# Nanobody design against an HPr family protein

The target was a PTS HPr component family protein from Bacillota, possibly a single domain of the full protein. Its binding site spanned helices, strands and nearby loops, with a mixture of hydrophobic and charged side chains.

Target sequence: MKTQIKLQDIDGAKEFVRAAVKCDFDIDVYYNRIALDAKSVLGILSLDPRHPITVDFDGENAGLNEVLEKYAI

Starting nanobody (VHH, 126 residues): EVQLVESGGGLVQPGGSLRLSCAASGRPLSLYISAWYRQAPGKGRELVAGISRYGLIYYADSVKGRFTISRDNAKNTLYLQMNSLRPEDTAVYYCAAIEVIGGPTRRNRGRLHPYWGQGTLVTVSS

The two are predicted to dock like this:
């Protein structure tokens, strides 16, 4: 699954990482030609939260889906 | 290539305050994620606070409200103001300048590459 989101601020970024850590599958974040681990808090903090990111994963998790819908663009 | 030297550690009573400094040379700190980590005896190194290149600030839950991270670009120096210190804050504190390296694929993901200072000891004890 691939979807675009915009995390908006530090709180959005932290919410996303918390949801990602609870998933039993890998979650990739693509930003400006760099692929990052969604489960790494400092990796996600390295991004400009106002810039869209692409979230790519193969799996299903209700908590993750809620966060993706909240920040969907 | 960036070099980091911490200072300001010492012995302090519970409830006291300390201000840690991290002087950087070779490269501007503003090019990196700037962070403080700490390592208590027998424990792993843990992230305490960080400032992103975009000015976003993170605090670990255990220090939120008591510690303040700041960066002075003119002096190329990172600070950690530590208030209301507790015995569990006892640790060696490390300054880190962190860059993302690597490529755009799952097999060559972006990775955090930290440059470390030598550490400064903070002891909180009666």

The site's helical part included target Ile10, Lys14, Val41, Leu42, Leu45 and Ser46, and its strands included Asp28, Tyr30 and Ile34 through Asp37. Numbering is sequential along each chain and follows no antibody scheme.

In each round, a script made edits to the best design so far, called the reference. All structures and effects described here were computed, with each verdict coming from a predicted interface and none from an experiment.

## Round 1: S52R, R109K, L112Y

S52R in CDR2, with R109K and L112Y in CDR3, was computed to be unfavorable. In the reference, binder Arg109 formed salt bridges with target Asp28 and Asp37 and a hydrogen bond to the Ile27 backbone. Binder Leu112 rested on target Leu42, while binder Ser52 grazed target Leu45. The variant could not be placed reliably. Larger side chains at 52 and 112 may have crowded the helix, but no single edit could be blamed.

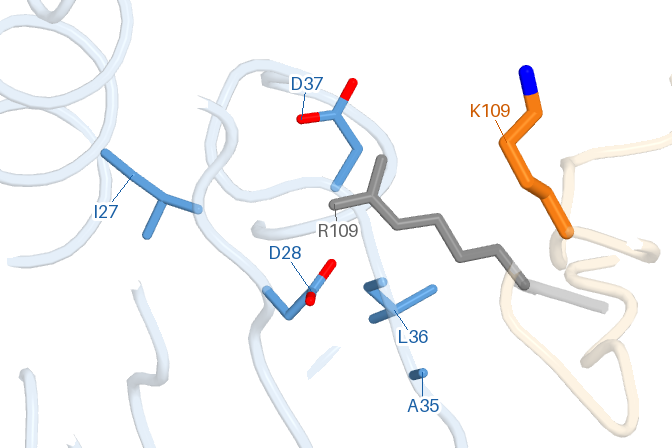
R109K, with the variant overlaid on the reference pose, showing the old side chain in gray, the new in orange, and target Ile27, Asp28 and Asp37 in blue. In every panel, a dashed line is a polar contact in that particular model; the description keeps to bonds found in a majority of the models.

## Round 2: R106S

The CDR3 edit R106S left the modelled interaction essentially unchanged, and the reference stayed. Binder Arg106 had formed salt bridges with target Asp28 and Asp56, whereas serine only brushed Asp28, Tyr30 and Ala35. Binder Pro104 also lost its packing against target Arg33. These salt bridges apparently added little, as can happen when water competes for charged groups.

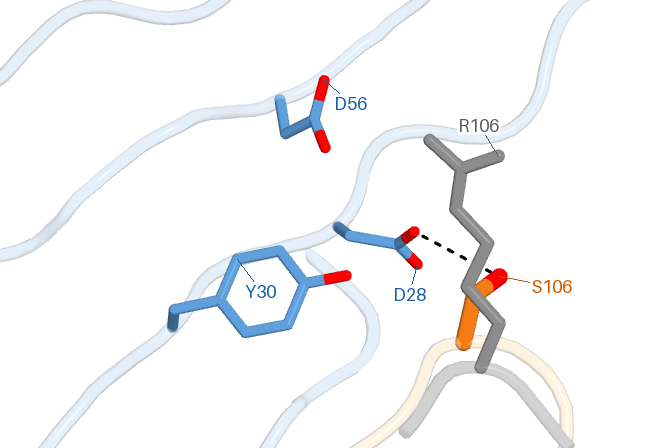
R106S beside target Asp28, Tyr30 and Asp56.

## Round 3: Y54P, Y58N, R106K

With Y54P and Y58N in CDR2 and R106K in CDR3, the modelled interaction got weaker. Binder Tyr54 had lain against target Leu47 and Asp48, and binder Tyr58 against target Val41 and Leu45. No dependable pose emerged for the variant. Since position 106 had tolerated serine, losing the aromatic side chains was the likelier cause, although the edits were not separated.

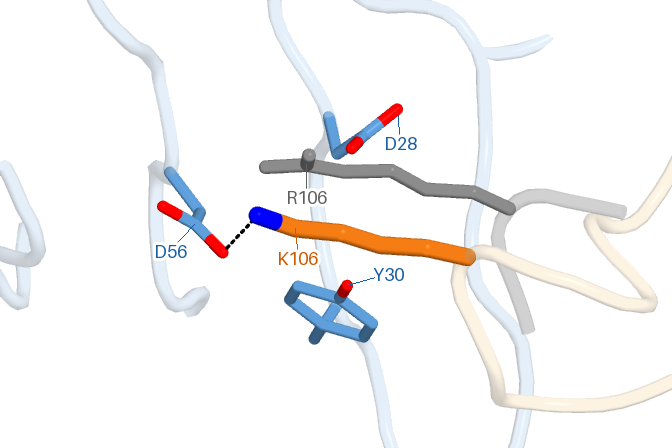
R106K with target Asp28, Tyr30 and Asp56.

## Round 4: R109G

R109G in CDR3 was computed to be about neutral and was not kept. Glycine gave up the salt bridges to target Asp28 and Asp37 and the hydrogen bond to Ile27, and binder Pro104 stopped packing against target Arg33. Meanwhile, binder Tyr37 gained contact with target Leu42, and binder Arg53 hydrogen-bonded to the backbone of target Ser46. These gains may have offset the losses.

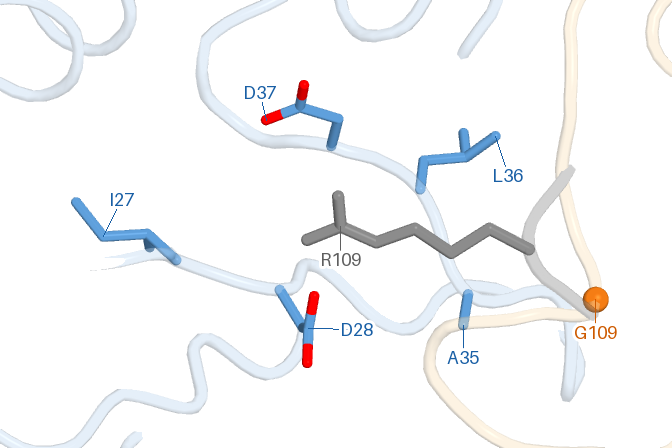
R109G near target Ile27, Asp28, Ala35 and Asp37.

## Round 5: Y58L, P104Q

Y58L in CDR2 and P104Q in CDR3 made the modelled interaction stronger, and both entered the reference. Binder Leu58 sat against target Lys14 and Val41, where tyrosine had met Val41 and Leu45. Binder Gln104 only skimmed target Arg33, and binder Arg109 lost its packing with target Ala35. Leucine plausibly suited the nonpolar surface offered by valine and the lysine's carbon chain, but this round alone could not divide the credit.

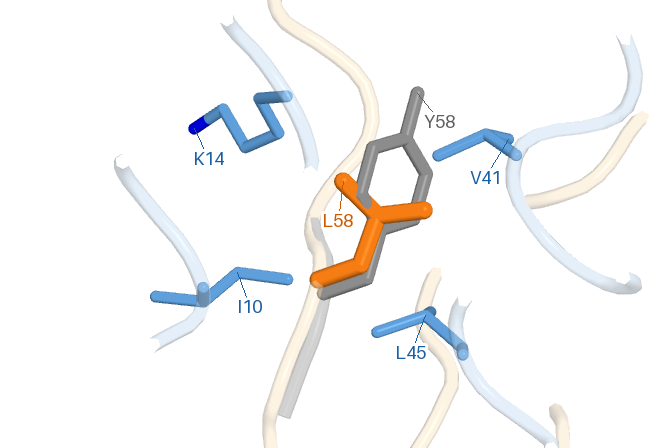
Y58L among target Ile10, Lys14, Val41 and Leu45.

## Round 6: I57T, L58D

The CDR2 pair I57T and L58D was computed to be strongly unfavorable. Binder Ile57 had made only glancing contact with target Ile10, while binder Leu58 had covered target Lys14 and Val41. The variant's placement was uncertain. Burying a short, charged aspartate against that valine would probably be costly, even with a lysine nearby, though I57T may have contributed.

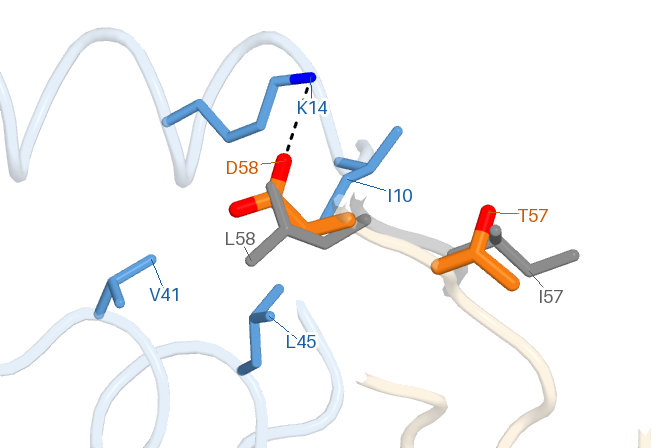
L58D and I57T with target Ile10, Lys14, Val41 and Leu45.

## Round 7: L58Y, V100I

After L58Y in CDR2 and V100I in CDR3, the modelled interaction got weaker. The restored binder Tyr58 reached target Leu45 as well as Lys14 and Val41. Binder Ile100 settled against target Leu36, which valine had scarcely reached. Contact thus broadened at both positions and did not explain the decline.

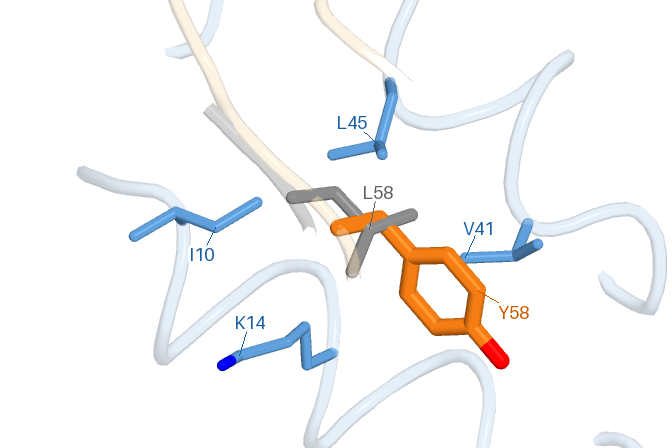
L58Y beside target Ile10, Lys14, Val41 and Leu45.

## Round 8: G110V

On its own, G110V in CDR3 made the modelled interaction much weaker. The backbone of binder Gly110 had hydrogen-bonded to that of target Ala35, holding the loop close to a strand. With valine, the prediction gave no trustworthy arrangement. Its β-branched side chain may have been too bulky for that close approach, or may have disfavored the backbone shape needed.

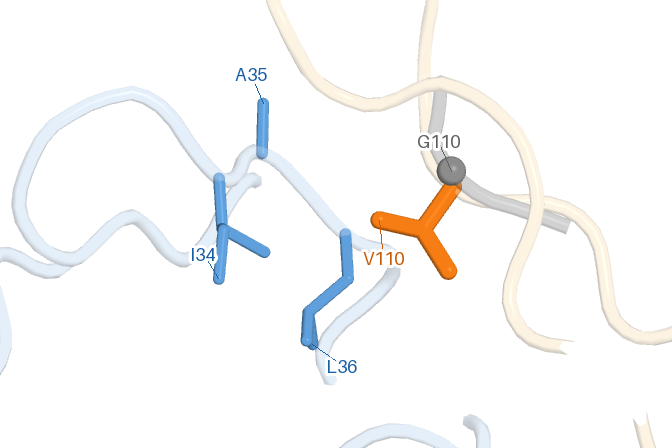
G110V alongside target Ile34, Ala35 and Leu36.

## Round 9: I33A, V100L

Combining I33A in CDR1 with V100L in CDR3 was computed to be highly unfavorable. Binder Ile33 had packed against target Leu42 and Ser46, whereas binder Val100 had only grazed target Leu36 and Ser46. The new contacts could not be read with confidence. Alanine may have left a gap over the helix, removing useful hydrophobic contact.

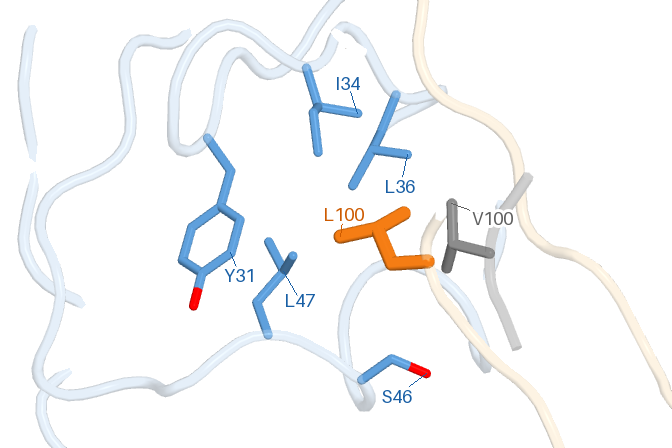
V100L near target Tyr31, Ile34, Leu36 and Ser46.

## Round 10: L58E, R109G

L58E in CDR2 together with R109G in CDR3 gave a much weaker modelled interaction. The edits removed the leucine lying on target Lys14 and Val41 and the arginine paired with target Asp28 and Asp37, and no reliable pose remained. R109G had been neutral in the starting design, so suspicion again fell on a negative charge at 58, although the reference had since changed.

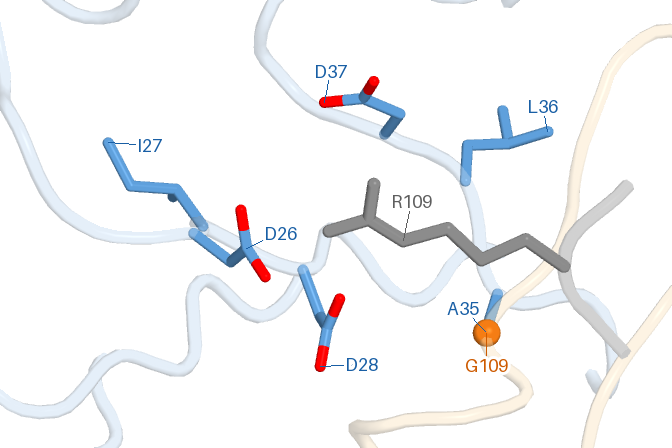
R109G with target Asp26, Ile27, Asp28 and Asp37.

## Round 11: I33L, V100L

I33L in CDR1 with V100L in CDR3 was computed to be favorable, and this variant became the reference. Binder Leu33 retained contact with target Leu42 and Ser46 and added Leu45. Binder Leu100 lay against target Ile34 and Leu36, and binder Leu112 gained contact with target Gly43.

This variant differed from that of round 9 only at position 33, so leucine was clearly preferred to alanine there, probably because it covered more of the helix. The gain over the previous reference could have come from either edit or both.

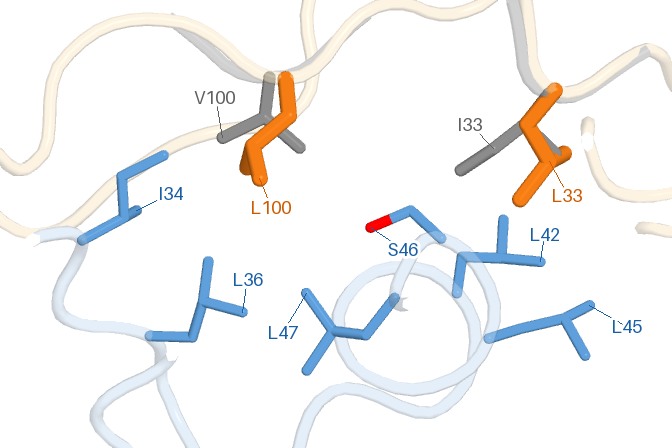
I33L and V100L among target Ile34, Leu36, Leu42, Leu45 and Ser46.

## Round 12: R109I

With R109I in CDR3, the modelled interaction got weaker. Isoleucine lay along target Ala35, Leu36 and Asp37, but could not reproduce arginine's salt bridges to Asp28 and Asp37 or its hydrogen bond to Ile27. Charge loss alone was an incomplete explanation, because glycine had been tolerated in an earlier background. Perhaps glycine let the loop adjust, while isoleucine held a nonpolar group against an unpaired aspartate.

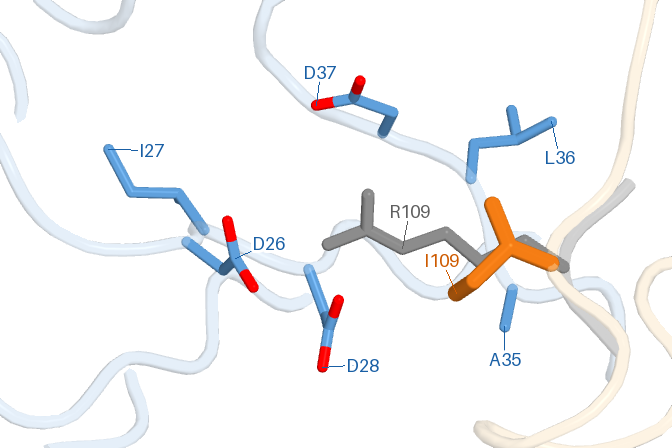
R109I beside target Asp28, Ala35, Leu36 and Asp37.

## Round 13: L33V, R109G, L112Y

L33V in CDR1, with R109G and L112Y in CDR3, was computed to be unfavorable by a wide margin. Binder Leu33 had covered target Leu42, Leu45 and Ser46, and binder Leu112 had met target Leu42 and Gly43. Shortening one leucine and enlarging the other may have spoiled the fit around the helix just as the salt bridges of binder Arg109 were removed. Without a dependable pose, the causes stayed unresolved.

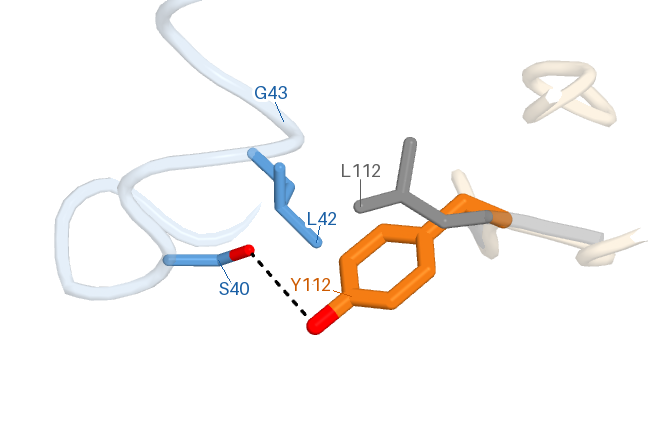
L112Y near target Ser40, Leu42 and Gly43.

## Round 14: G110A

The CDR3 edit G110A strengthened the modelled interaction and was carried forward. Binder Ala110 preserved the backbone hydrogen bond to target Ala35 and added packing against Leu36. Nearby, binder Leu100 traded target Ile34 for Ser46, binder Arg109 gained target Leu36, and binder Leu112 lost target Gly43. Taken with round 8, this suggested room for a methyl group at 110, but not for a branched side chain.

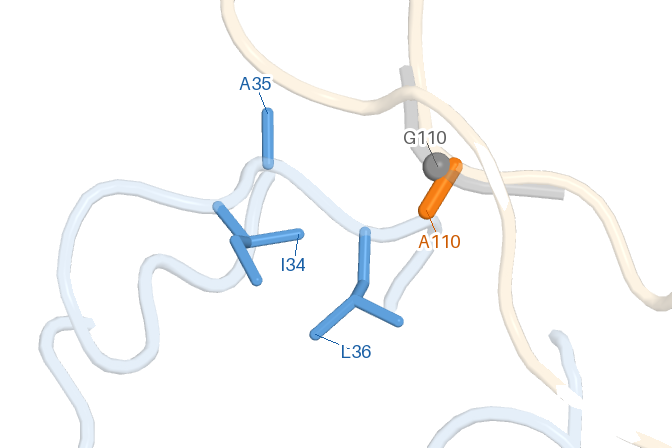
G110A alongside target Ile34, Ala35 and Leu36.

## Round 15: G55D, I101V, P114Y

G55D in CDR2, with I101V and P114Y in CDR3, was computed to be favorable, and all three joined the reference. Binder positions 55 and 101 had no persistent target contact before or after. Binder Tyr114 just reached target Leu42, while binder Leu33 lost its packing with target Ser46. These contacts did not account for the gain, which may have involved loop shape.

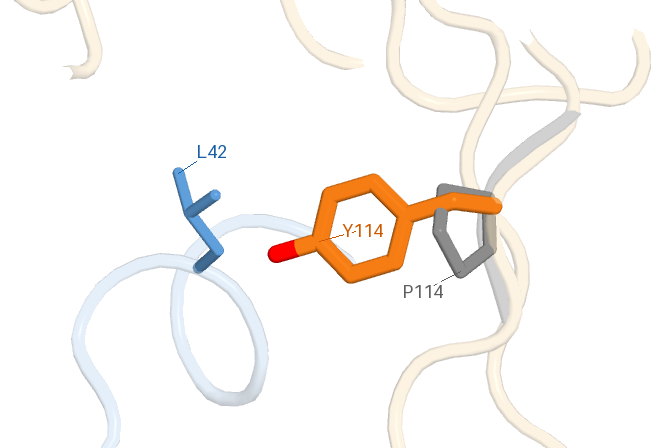
P114Y with target Leu42.

## Round 16: S52T

S52T in CDR2 led to a weaker modelled interaction. Serine and threonine both only brushed target Leu45, but surrounding contacts shifted. Binder Leu33, Tyr54 and Leu56 lost packing with target Leu42, Pro49 and Asp9, respectively, while binder Leu58 gained target Ile10. The extra methyl group may have nudged its neighbors out of a better fit.

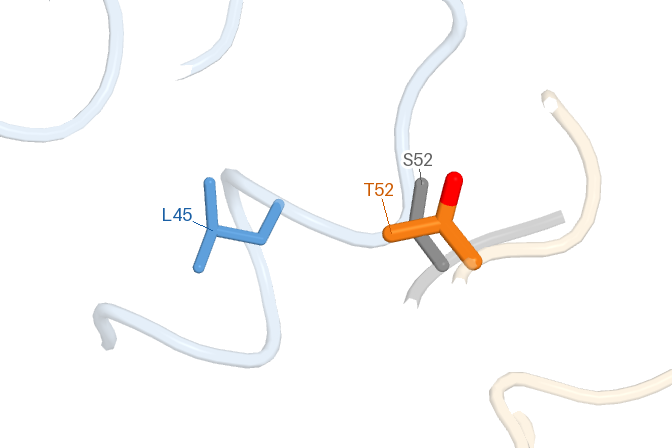
S52T beside target Leu45.

## Round 17: L58Y

Made alone, the CDR2 edit L58Y was computed to be strongly unfavorable. Binder Leu58 had by now engaged target Lys14, Val41 and Leu45. Tyrosine kept Val41 and Leu45 but lost Lys14, while binder Leu33 regained target Ser46. This isolated a preference for leucine at 58. Because tyrosine had reached Lys14 in round 7 and that variant also fared worse, side-chain shape seemed a likelier reason than the lost contact alone.

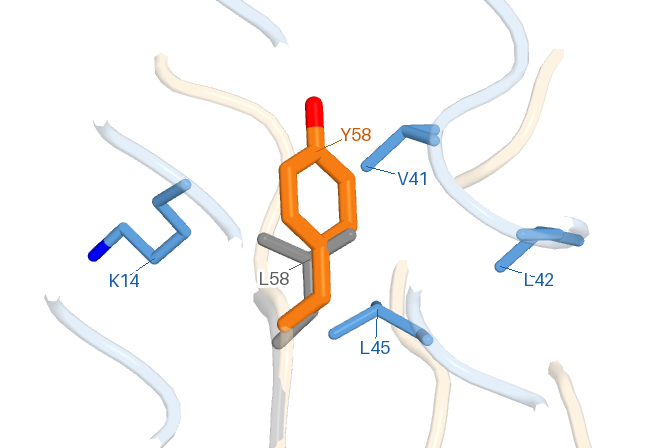
L58Y among target Lys14, Val41, Leu42 and Leu45.

## The final design

The best design was the reference established in round 15, carrying I33L, G55D, Y58L, V100L, I101V, P104Q, G110A and P114Y. Its modelled interaction was much stronger than that of the starting nanobody, and its interface was predicted with confidence.

Final sequence: EVQLVESGGGLVQPGGSLRLSCAASGRPLSLYLSAWYRQAPGKGRELVAGISRYDLILYADSVKGRFTISRDNAKNTLYLQMNSLRPEDTAVYYCAAIELVGGQTRRNRARLHYYWGQGTLVTVSS

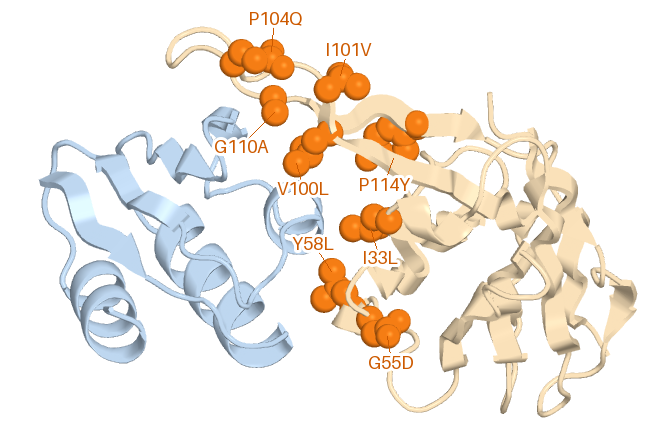
The whole final complex, with the target in pale blue, the binder in pale orange, and side chains that differ from the start as orange spheres.

## What the predictions favored for this target

On the target's helices, the predictions favored leucine packing: binder Leu33 on target Leu42 and Leu45, binder Leu58 on target Lys14, Val41 and Leu45, and binder Leu112 on target Leu42. Direct comparisons supported leucine at 33 and 58, while 112 was never edited alone. Binder Tyr54 and Leu56 extended the interface toward target Pro49, and binder Leu100 met target Ser46, though their separate contributions were not established.

Along the strands, the favored arrangement had binder Gly103 and Ala110 hydrogen-bonded, backbone to backbone, with target Ala35. Position 110 needed a small side chain, with alanine preferred to glycine. Binder Arg109 paired with target Asp28 and Asp37 and was preferred to isoleucine, although either it or binder Arg106 could be replaced in the starting design with little computed effect.

The predictions argued against alanine at binder position 33, threonine at 52, tyrosine at 58, isoleucine at 109 and valine at 110. Acidic residues at 58, valine at 33 and tyrosine at 112 also looked best avoided, on the less certain evidence of combined edits.